# Fitting an antibody Fv to a bacterial ArsR-type protein

A lysine on one of the target's loops met the starting antibody in two ways: it lay against a tryptophan and formed a salt bridge with a glutamate. Around it, helices, strands and loops offered a mixture of charged and hydrophobic side chains. The target was a bacterial protein containing an ArsR-type helix-turn-helix (HTH) domain.

Target sequence: MRLKHFNVSFGEQVFKALGDESRIRILNLLQKNKEMCISDIEQVLDFTQTKTSRHLIYLKNSGLVSFRRVDNWVYYFLRDETADLLNQVFNYLEKDDVLIKDQNTYLVLYSNRELAVNKLHNRKWVAAP

Starting Fv: VH: QVQLQESGPGLVKPSETLSLTCTVSGFSVKLYWLHWVRQAPGKGLEWLGVIFSKEIIYYNTPFTSRLTISVDTSKNQFSLKLSSVTAADTAVYYCAREEIHYFQHWGQGTLVTVSS VL: EIVLTQSPDFQSVTPKEKVTITCRASQSVGNNLHWYQQKPDQSPKLLIKHASTLQSGIPSRFSGSGSGTDFTLTINSLEAEDAATYYCQQQFFRSSTFGQGTKLEIK

Here is the predicted structure of the unmutated complex.
Amino acid sequence: MRLKHFNVSFGEQVFKALGDESRIRILNLLQKNKEMCISDIEQVLDFTQTKTSRHLIYLKNSGLVSFRRVDNWVYYFLRDETADLLNQVFNYLEKDDVLIKDQNTYLVLYSNRELAVNKLHNRKWVAAP
Amino acid sequence: QVQLQESGPGLVKPSETLSLTCTVSGFSVKLYWLHWVRQAPGKGLEWLGVIFSKEIIYYNTPFTSRLTISVDTSKNQFSLKLSSVTAADTAVYYCAREEIHYFQHWGQGTLVTVSS
Amino acid sequence: EIVLTQSPDFQSVTPKEKVTITCRASQSVGNNLHWYQQKPDQSPKLLIKHASTLQSGIPSRFSGSGSGTDFTLTINSLEAEDAATYYCQQQFFRSSTFGQGTKLEIK
């Protein structure tokens, strides 16, 4: 049983996390782009650092995302336990203009990877646990 | 000018470790998702795995126990090691740089034959 | 694992004809589906990225369409140089897969 800890209580946390437009936008980017650092999320969504951190902490505490540190960077990614559910959610939302624009912004900003990383050089982020 | 070039022994004995290096120029290995893909003679392309920033690594599931991908930032190289090889591991091995989910830049490929 | 199934496995075609190759994903990949051309003894060459965006330097006779699970590569007026093997590729989360390939030959 792949989901023997996926019960009503955990399901409630997942649905509560999905009840916010900003968190849906973050989850969409993580679902499509593997792992993103907090600065990538900020740049694509045009969020403040405070707004981004607050939502990522919420998503982490809800069990939807995790993070790892690589050098001076913190990368966020979706946990495997909800990957199939989130894939279905975003398939249902695939034509939403906001989510499409978010992904297109990511593609544009990261079309020149060297330039994008140079902009992040002055931002050394560590996610608050 | 973005370039990738595979190097390593063309012949490896069964049960030994296949070891390849991709040397890149025109970009830094630590800034990109860097992939290994192989192609057995007469067969299709098979994705092996990816590395980013030396510590973020994902392997194709059948290879998880045998495959190691690593980066050497000082030499601007990344490498593949495949242990316990058999004749089924005979293939042309490519390194590739991911732009955004697709592979625009590929090495020329190097044939590795697993044979006694 | 997301399986990509191409159709047909091979096709013998006459120059100037329209050629259609399909790629079907076992689950939705959105627009994360890309097309490559590979000629003998060469590395794969990117043709179409993100389902329908033509890569710079690729002739306009190539086009891509589709989203979700069903995708199509079209060559509107086949030229002799288009004889090659064609692959679709996707990247979902942390892994990538290729279709089994479609070989085009010139009659």
């Amino acid at each position: 049983m792949r989901l023997k800890h996926f019960n009503v209580s955990f399901g409630e946390q997942v649905f509560k996390a999905l009840g916010d437009e900003s968190r849906i936008r973050i989850l969409n980017l993580l679902q499509k782009n593997k792992e993103m650092c907090i600065s990538d999320i900020e740049q694509v969504l045009d969020f403040t650092q405070t707004k981004t951190s607050r939502h990522l902490i919420y998503l982490k505490n809800s069990g939807l995302v995790s993070f790892r540190r690589v050098d001076n960077w913190v990368y966020y990614f979706l946990r495997d336990e909800t990957a199939d559910l989130l894939n279905q959610v975003f398939n249902y939302l695939e034509k939403d203009d906001v989510l499409i624009k978010d992904q297109n912004t990511y593609l544009v900003l990261y079309s020149n990877r060297e330039l994008a990383v140079n902009k992040l050089h002055n931002r050394k982020w560590v996610a608050a646990p | 000018q973005v370039q990738l070039q595979e190097s390593g022994p063309g012949l490896v004995k069964p049960s030994e470790t296949l070891s390849l290096t991709c040397t890149v120029s025109g970009f830094s290995v630590k800034l990109y998702w860097l992939h290994w893909v192989r192609q057995a003679p007469g067969k299709g392309l098979e994705w092996l795995g990816v590395i980013f920033s030396k510590e973020i690594i994902y392997y194709n599931t059948p290879f998880t126990s045998r495959l190691t991908i690593s980066v050497d930032t000082s030499k601007n190289q990344f490498s593949l090691k495949l242990s316990s090889v058999t004749a089924a591991d005979t293939a042309v091995y490519y390194c590739a740089r991911e732009e955004i989910h697709y592979f625009q830049h590929w090495g020329q490929g190097t044939l590795v034959t697993v044979s006694s | 694992e997301i399986v990509l199934t191409q159709s047909p496995d091979f096709q013998s075609v006459t120059p100037k004809e329209k050629v259609t190759i399909t790629c079907r994903a076992s689950q939705s990949v959105g627009n994360n589906l890309h097309w490559y051309q590979q000629k003998p003894d060469q590395s794969p060459k990117l043709l179409i990225k993100h389902a329908s965006t033509l890569q710079s330097g690729i002739p306009s006779r190539f086009s891509g369409s589709g989203s979700g699970t069903d995708f199509t590569l079209t060559i509107n007026s086949l030229e002799a140089e288009d004889a090659a093997t064609y692959y679709c590729q996707q990247q979902f989360f942390r892994s990538s897969t290729f279709g089994q390939g479609t070989k085009l030959e010139i009659k």

All structures were computed, and each outcome was an assessment of a modelled interface rather than a measurement. Antibody residues are labelled heavy or light, and numbering runs sequentially along each chain. Each round made a change to the current lead, initially the starting Fv.

## Round 1: light Q27->M

Light Q27, in CDR-L1, formed a hydrogen bond with N87 on a target helix. Methionine offered similar length without the amide.

The variant ranked about the same, and the starting design remained the current lead. Methionine only grazed target N87, while heavy Y32 lost contact with target E114 and heavy F52 with target R113. The original hydrogen bond probably contributed little.

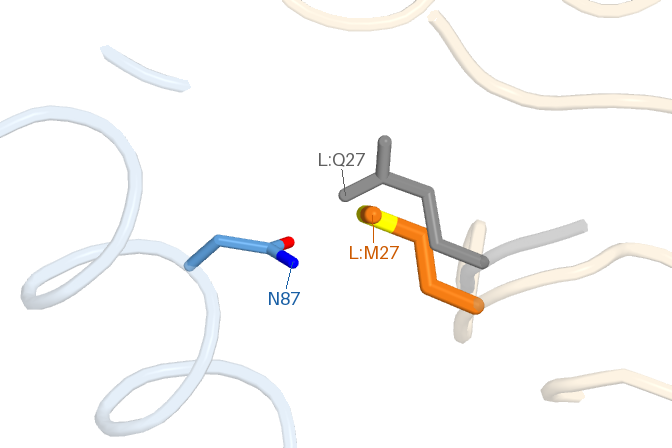
Light Q27->M beside target N87, with the old side chain in gray, the new one in orange and the target in blue. Dashes in these pictures mark polar contacts in a single prediction; the discussion ignores those that don't recur across predictions.

## Round 2: heavy I56->H

Heavy I56, in CDR-H2, nestled among target E35, R68, V70 and Y75, the last three on strands. The change replaced its branched hydrocarbon with a polar ring.

Histidine was predicted to bind far worse and was not kept. No reliable pose emerged, so its contacts were unknown. Plausibly, the valine, the tyrosine ring and the carbon stems of the charged residues formed a surface better suited to an aliphatic partner.

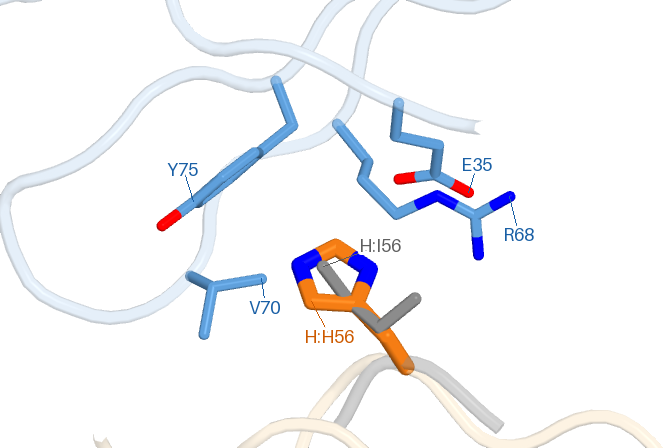
Heavy I56->H laid onto the earlier pose, with target E35, R68, V70 and Y75.

## Round 3: heavy I100->V

In CDR-H3, heavy I100 rested against a helical patch made of target Y106, L107 and Y110. Valine preserved the branching but removed one carbon.

The modelled interface improved, and this variant became the current lead. Valine still packed against target Y106 and L107, though not Y110. Elsewhere, heavy S28 lost its backbone hydrogen bond to target E114, and heavy F52 and Y58 stopped packing against target R113 and E35, respectively. A smaller side chain may have fitted more easily, but the contacts did not explain the gain.

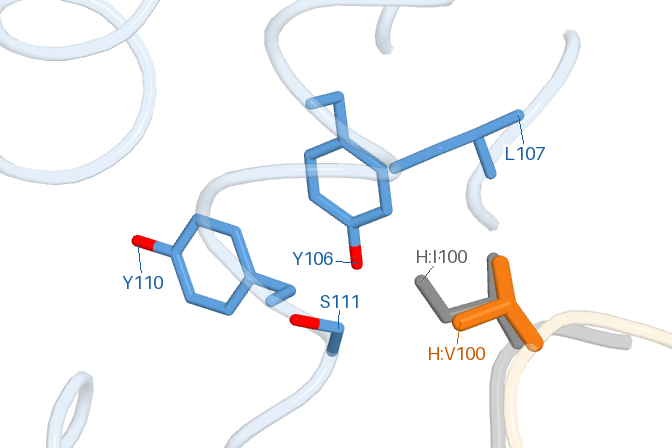
Heavy I100->V with target Y106, L107, Y110 and S111.

## Round 4: heavy L31->G

Heavy L31, in CDR-H1, leaned on the helical target residues E114 and V117. Glycine removed the side chain altogether.

This design ranked far worse than the current lead and could not be placed on the target with confidence. Loss of hydrophobic packing was a likely cause, and glycine may also have loosened the loop by allowing more backbone conformations.

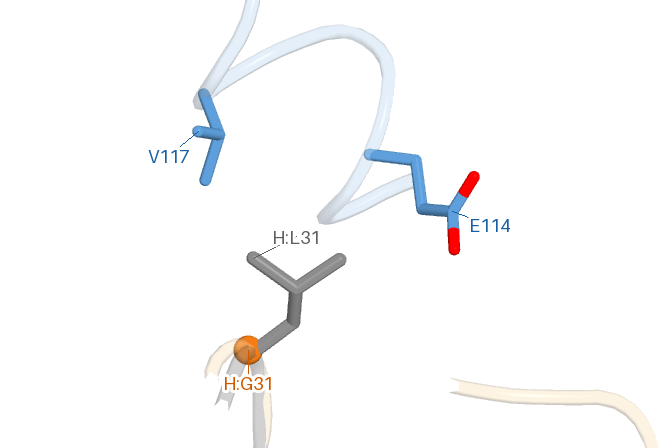
Heavy L31->G superimposed on the earlier pose, beside target E114 and V117.

## Round 5: heavy H101->Y

Heavy H101, in CDR-H3, made hydrogen bonds to the backbone of target K32 and to target N33. Tyrosine put a larger aromatic side chain there.

The change was predicted to be severely damaging, and histidine stayed. The model gave no dependable arrangement of the complex. Tyrosine lacks ring nitrogens and holds its hydroxyl farther out, so it probably could not reproduce the same bonding geometry.

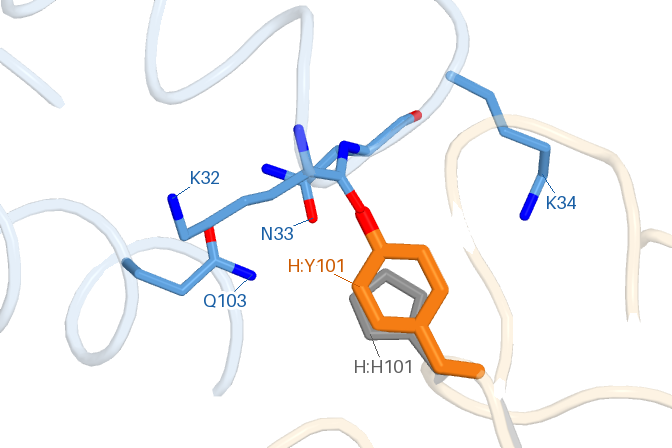
Heavy H101->Y overlaid on the earlier pose, with target K32, N33, K34 and Q103.

## Round 6: heavy Y58->K

Heavy Y58, in CDR-H2, was hydrogen-bonded to E35 on a target loop. It was exchanged for a flexible, positively charged lysine.

Lysine was expected to reduce affinity sharply and was set aside. Although a salt bridge to the glutamate was conceivable, no trustworthy pose appeared. The rigid tyrosine ring may have been needed to position the hydrogen bond, and nearby target R68 may have repelled the added charge.

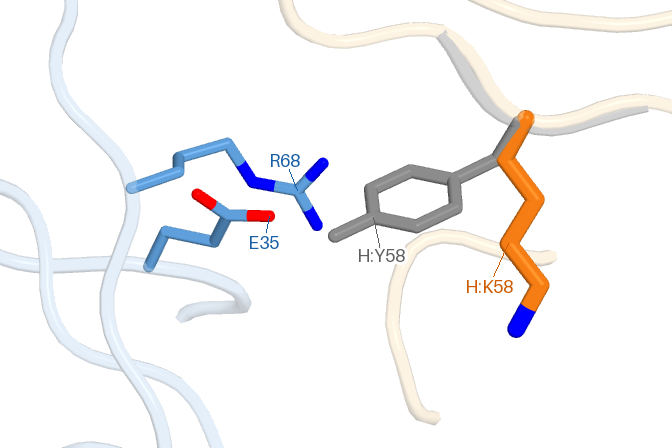
Heavy Y58->K placed on the earlier pose, near target E35 and R68.

## Round 7: heavy L31->I

Heavy L31, still in contact with target E114 and V117, was changed to its isomer isoleucine. This moved the branch point closer to the backbone.

The variant was predicted to bind better and took over as the current lead, carrying heavy V100 with it. Isoleucine retained the packing, and a backbone hydrogen bond to target R113, present in the starting design, reappeared. Branching near the backbone may have steadied the loop while preserving the bulk that glycine lacked.

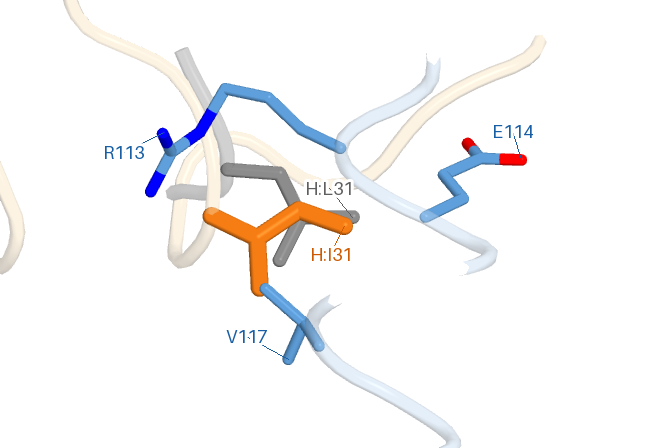
Heavy L31->I with target R113, E114 and V117.

## Round 8: heavy Y58->R

In the current lead, heavy Y58 both lay against target E35 and hydrogen-bonded to it. Arginine introduced a flat, positively charged group on a long stem.

It ranked far worse, so tyrosine was retained. As with lysine, the position of the antibody was left uncertain. Together, these variants suggested that a charge complementary to target E35 was no substitute for the ring and hydroxyl, perhaps because target R68 was also close.

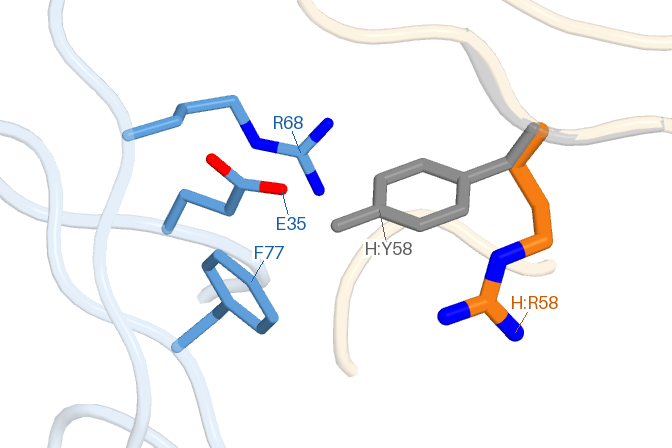
Heavy Y58->R laid onto the earlier pose, with target E35, R68 and F77.

## Round 9: heavy Y32->K

The ring of heavy Y32, in CDR-H1, sat against target R113 and E114. Lysine traded that broad surface for a narrow, charged chain.

The modelled interface deteriorated, and the change was dropped. Lysine found no lasting contact with the target. Its neighbour, heavy I31, also lost the backbone hydrogen bond to target R113 and the packing against target V117, which suggested that tyrosine helped seat this part of the loop.

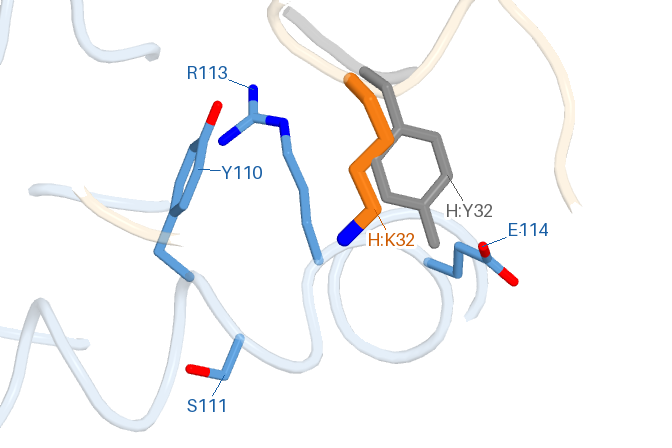
Heavy Y32->K with target Y110, S111, R113 and E114.

## Round 10: heavy H101->E

Glutamate replaced heavy H101, the hydrogen-bond partner of target N33 and of the target K32 backbone. This brought a negative charge near target K32 and K34.

Predicted binding was far worse, and the current lead stood. There was no convincing pose to inspect. A charged carboxylate cannot donate hydrogen bonds as histidine can; considered alongside tyrosine, the result pointed to a need for both histidine's shape and its bonding pattern.

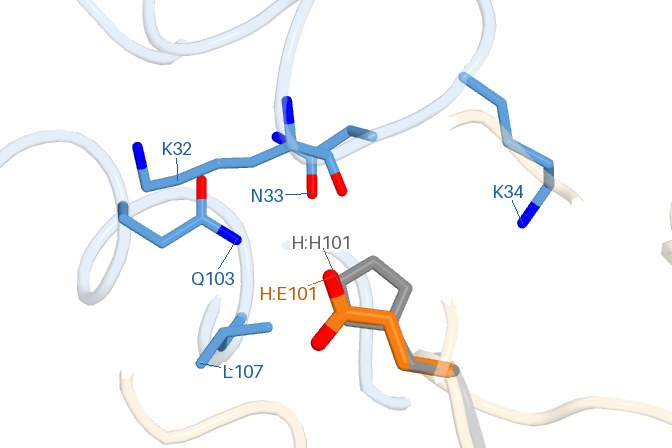
Heavy H101->E superimposed on the earlier pose, with target K32, N33, K34, Q103 and L107.

## Round 11: heavy E98->D

Heavy E98, in CDR-H3, formed the salt bridge with target K34, the loop lysine that also touched heavy W33. Aspartate kept the charge on a side chain one carbon shorter.

The shortening was predicted to be highly damaging and was not carried forward. The complex could not be modelled reliably. Aspartate may have fallen short of the lysine, since a salt bridge depends on reach as well as charge.

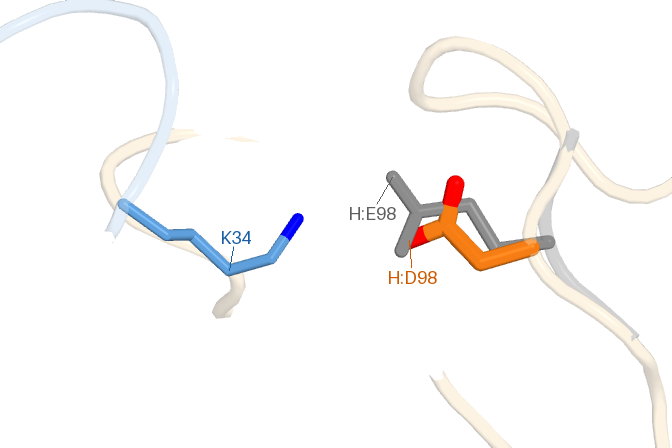
Heavy E98->D overlaid on the earlier pose, beside target K34.

## Round 12: heavy I31->W

Heavy I31 contacted target E114 and V117 and made a backbone hydrogen bond to target R113. Tryptophan supplied a much larger hydrophobic group.

The variant ranked far below the current lead, with no well-defined pose, and isoleucine stayed. The double ring was probably too bulky. Across glycine, leucine, isoleucine and tryptophan, this position appeared to prefer a medium-sized aliphatic side chain.

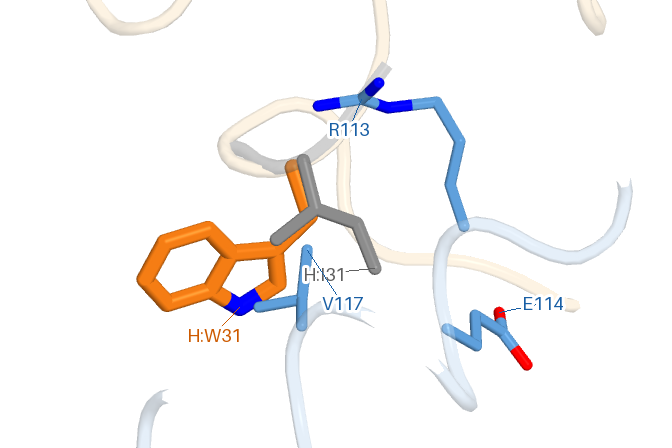
Heavy I31->W placed on the earlier pose, with target R113, E114 and V117.

## Round 13: light N31->H

Light N31, in CDR-L1, only brushed target L107. Histidine exchanged its small amide for a ring.

The change was expected to reduce affinity greatly and was discarded. No confident placement was obtained, and the faint original contact did not account for so large an effect. Crowding or an altered loop shape was possible, but neither was established.

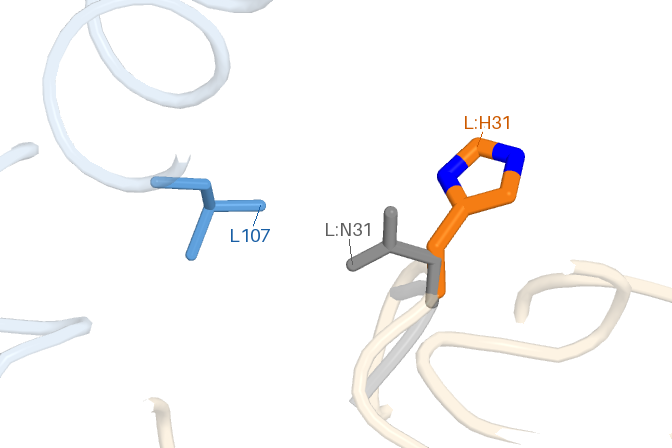
Light N31->H laid onto the earlier pose, near target L107.

## Round 14: light Q91->D

Light Q91, in CDR-L3, made a hydrogen bond to target K34. Aspartate replaced the neutral amide with a shorter, negatively charged side chain.

This change was predicted to be advantageous and joined heavy I31 and V100 in the current lead. The hydrogen bond became a salt bridge, so target K34 now paired with both light D91 and heavy E98. Better charge complementarity around the lysine was the likely reason for the gain.

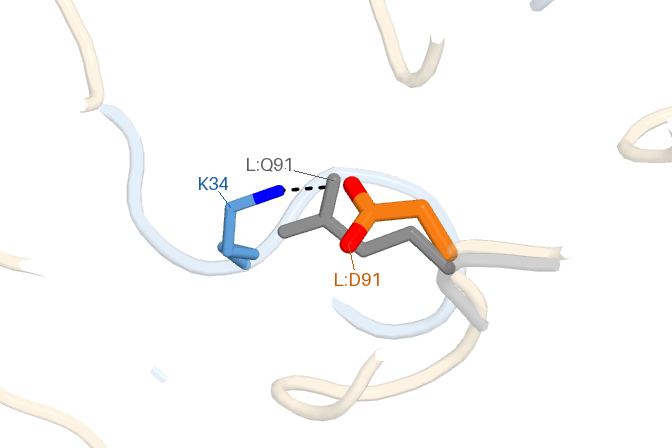
Light Q91->D beside target K34.

## Round 15: heavy E99->M

Heavy E99, in CDR-H3, made only glancing contact with target Y110, S111 and R113. Methionine removed its charge while keeping a similar length.

The design ranked far worse, leaving the current lead unchanged. The pose shifted, methionine merely skimmed target S111, and heavy I31 lost its backbone hydrogen bond to target R113. Glutamate may have helped orient the antibody through longer-range attraction to that arginine, although its sparse contacts left this uncertain.

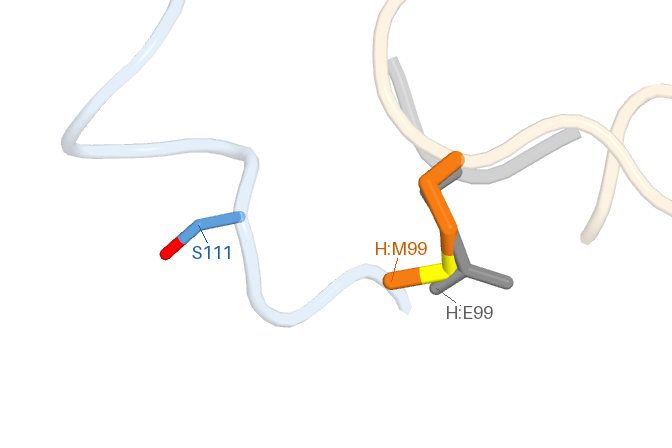
Heavy E99->M next to target S111.

## The resulting design and the target's preferences

The best design overall combined heavy I100->V, heavy L31->I and light Q91->D. It ranked far better than the start, and its interface was predicted with confidence.

Final Fv: VH: QVQLQESGPGLVKPSETLSLTCTVSGFSVKIYWLHWVRQAPGKGLEWLGVIFSKEIIYYNTPFTSRLTISVDTSKNQFSLKLSSVTAADTAVYYCAREEVHYFQHWGQGTLVTVSS VL: EIVLTQSPDFQSVTPKEKVTITCRASQSVGNNLHWYQQKPDQSPKLLIKHASTLQSGIPSRFSGSGSGTDFTLTINSLEAEDAATYYCQQDFFRSSTFGQGTKLEIK

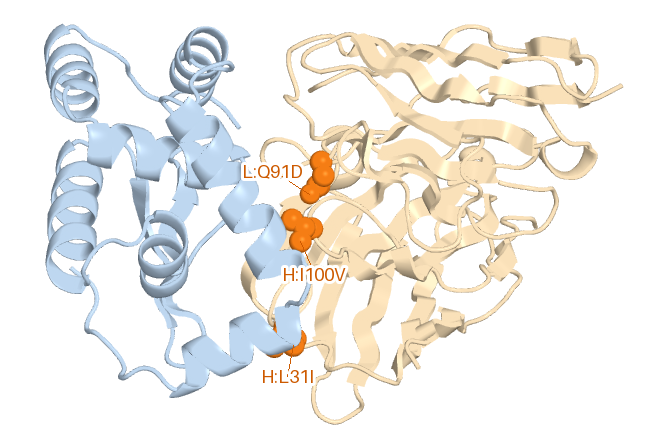
The whole final complex, with the target in pale blue, the antibody in pale orange and the side chains that differ from the start as orange spheres.

Around target K34, the predictions favored acidic partners from both chains, glutamate at heavy 98 and aspartate at light 91, with heavy W33 alongside. They also favored histidine at heavy 101 for target K32 and N33, and tyrosine at heavy 58 for target E35.

For packing, the models preferred modest, branched side chains: isoleucine at heavy 31 against target E114 and V117, isoleucine at heavy 56 on the strands, and valine at heavy 100, which in the final complex reached target Y106, L107 and Y110. Tyrosine was preferred at heavy 32. Light F92 and F93 added aromatic packing, and light R94 formed a salt bridge with target D80, though these positions were never varied.

The predictions argued against removing or greatly enlarging the side chain at heavy 31, putting a polar ring at heavy 56, shortening heavy E98, or trading the rings at heavy 32, 58 and 101 for charged chains just because an opposite charge lay nearby. They also favored keeping light N31 and heavy E99, where slight contact with the target did not mean that a change was tolerated.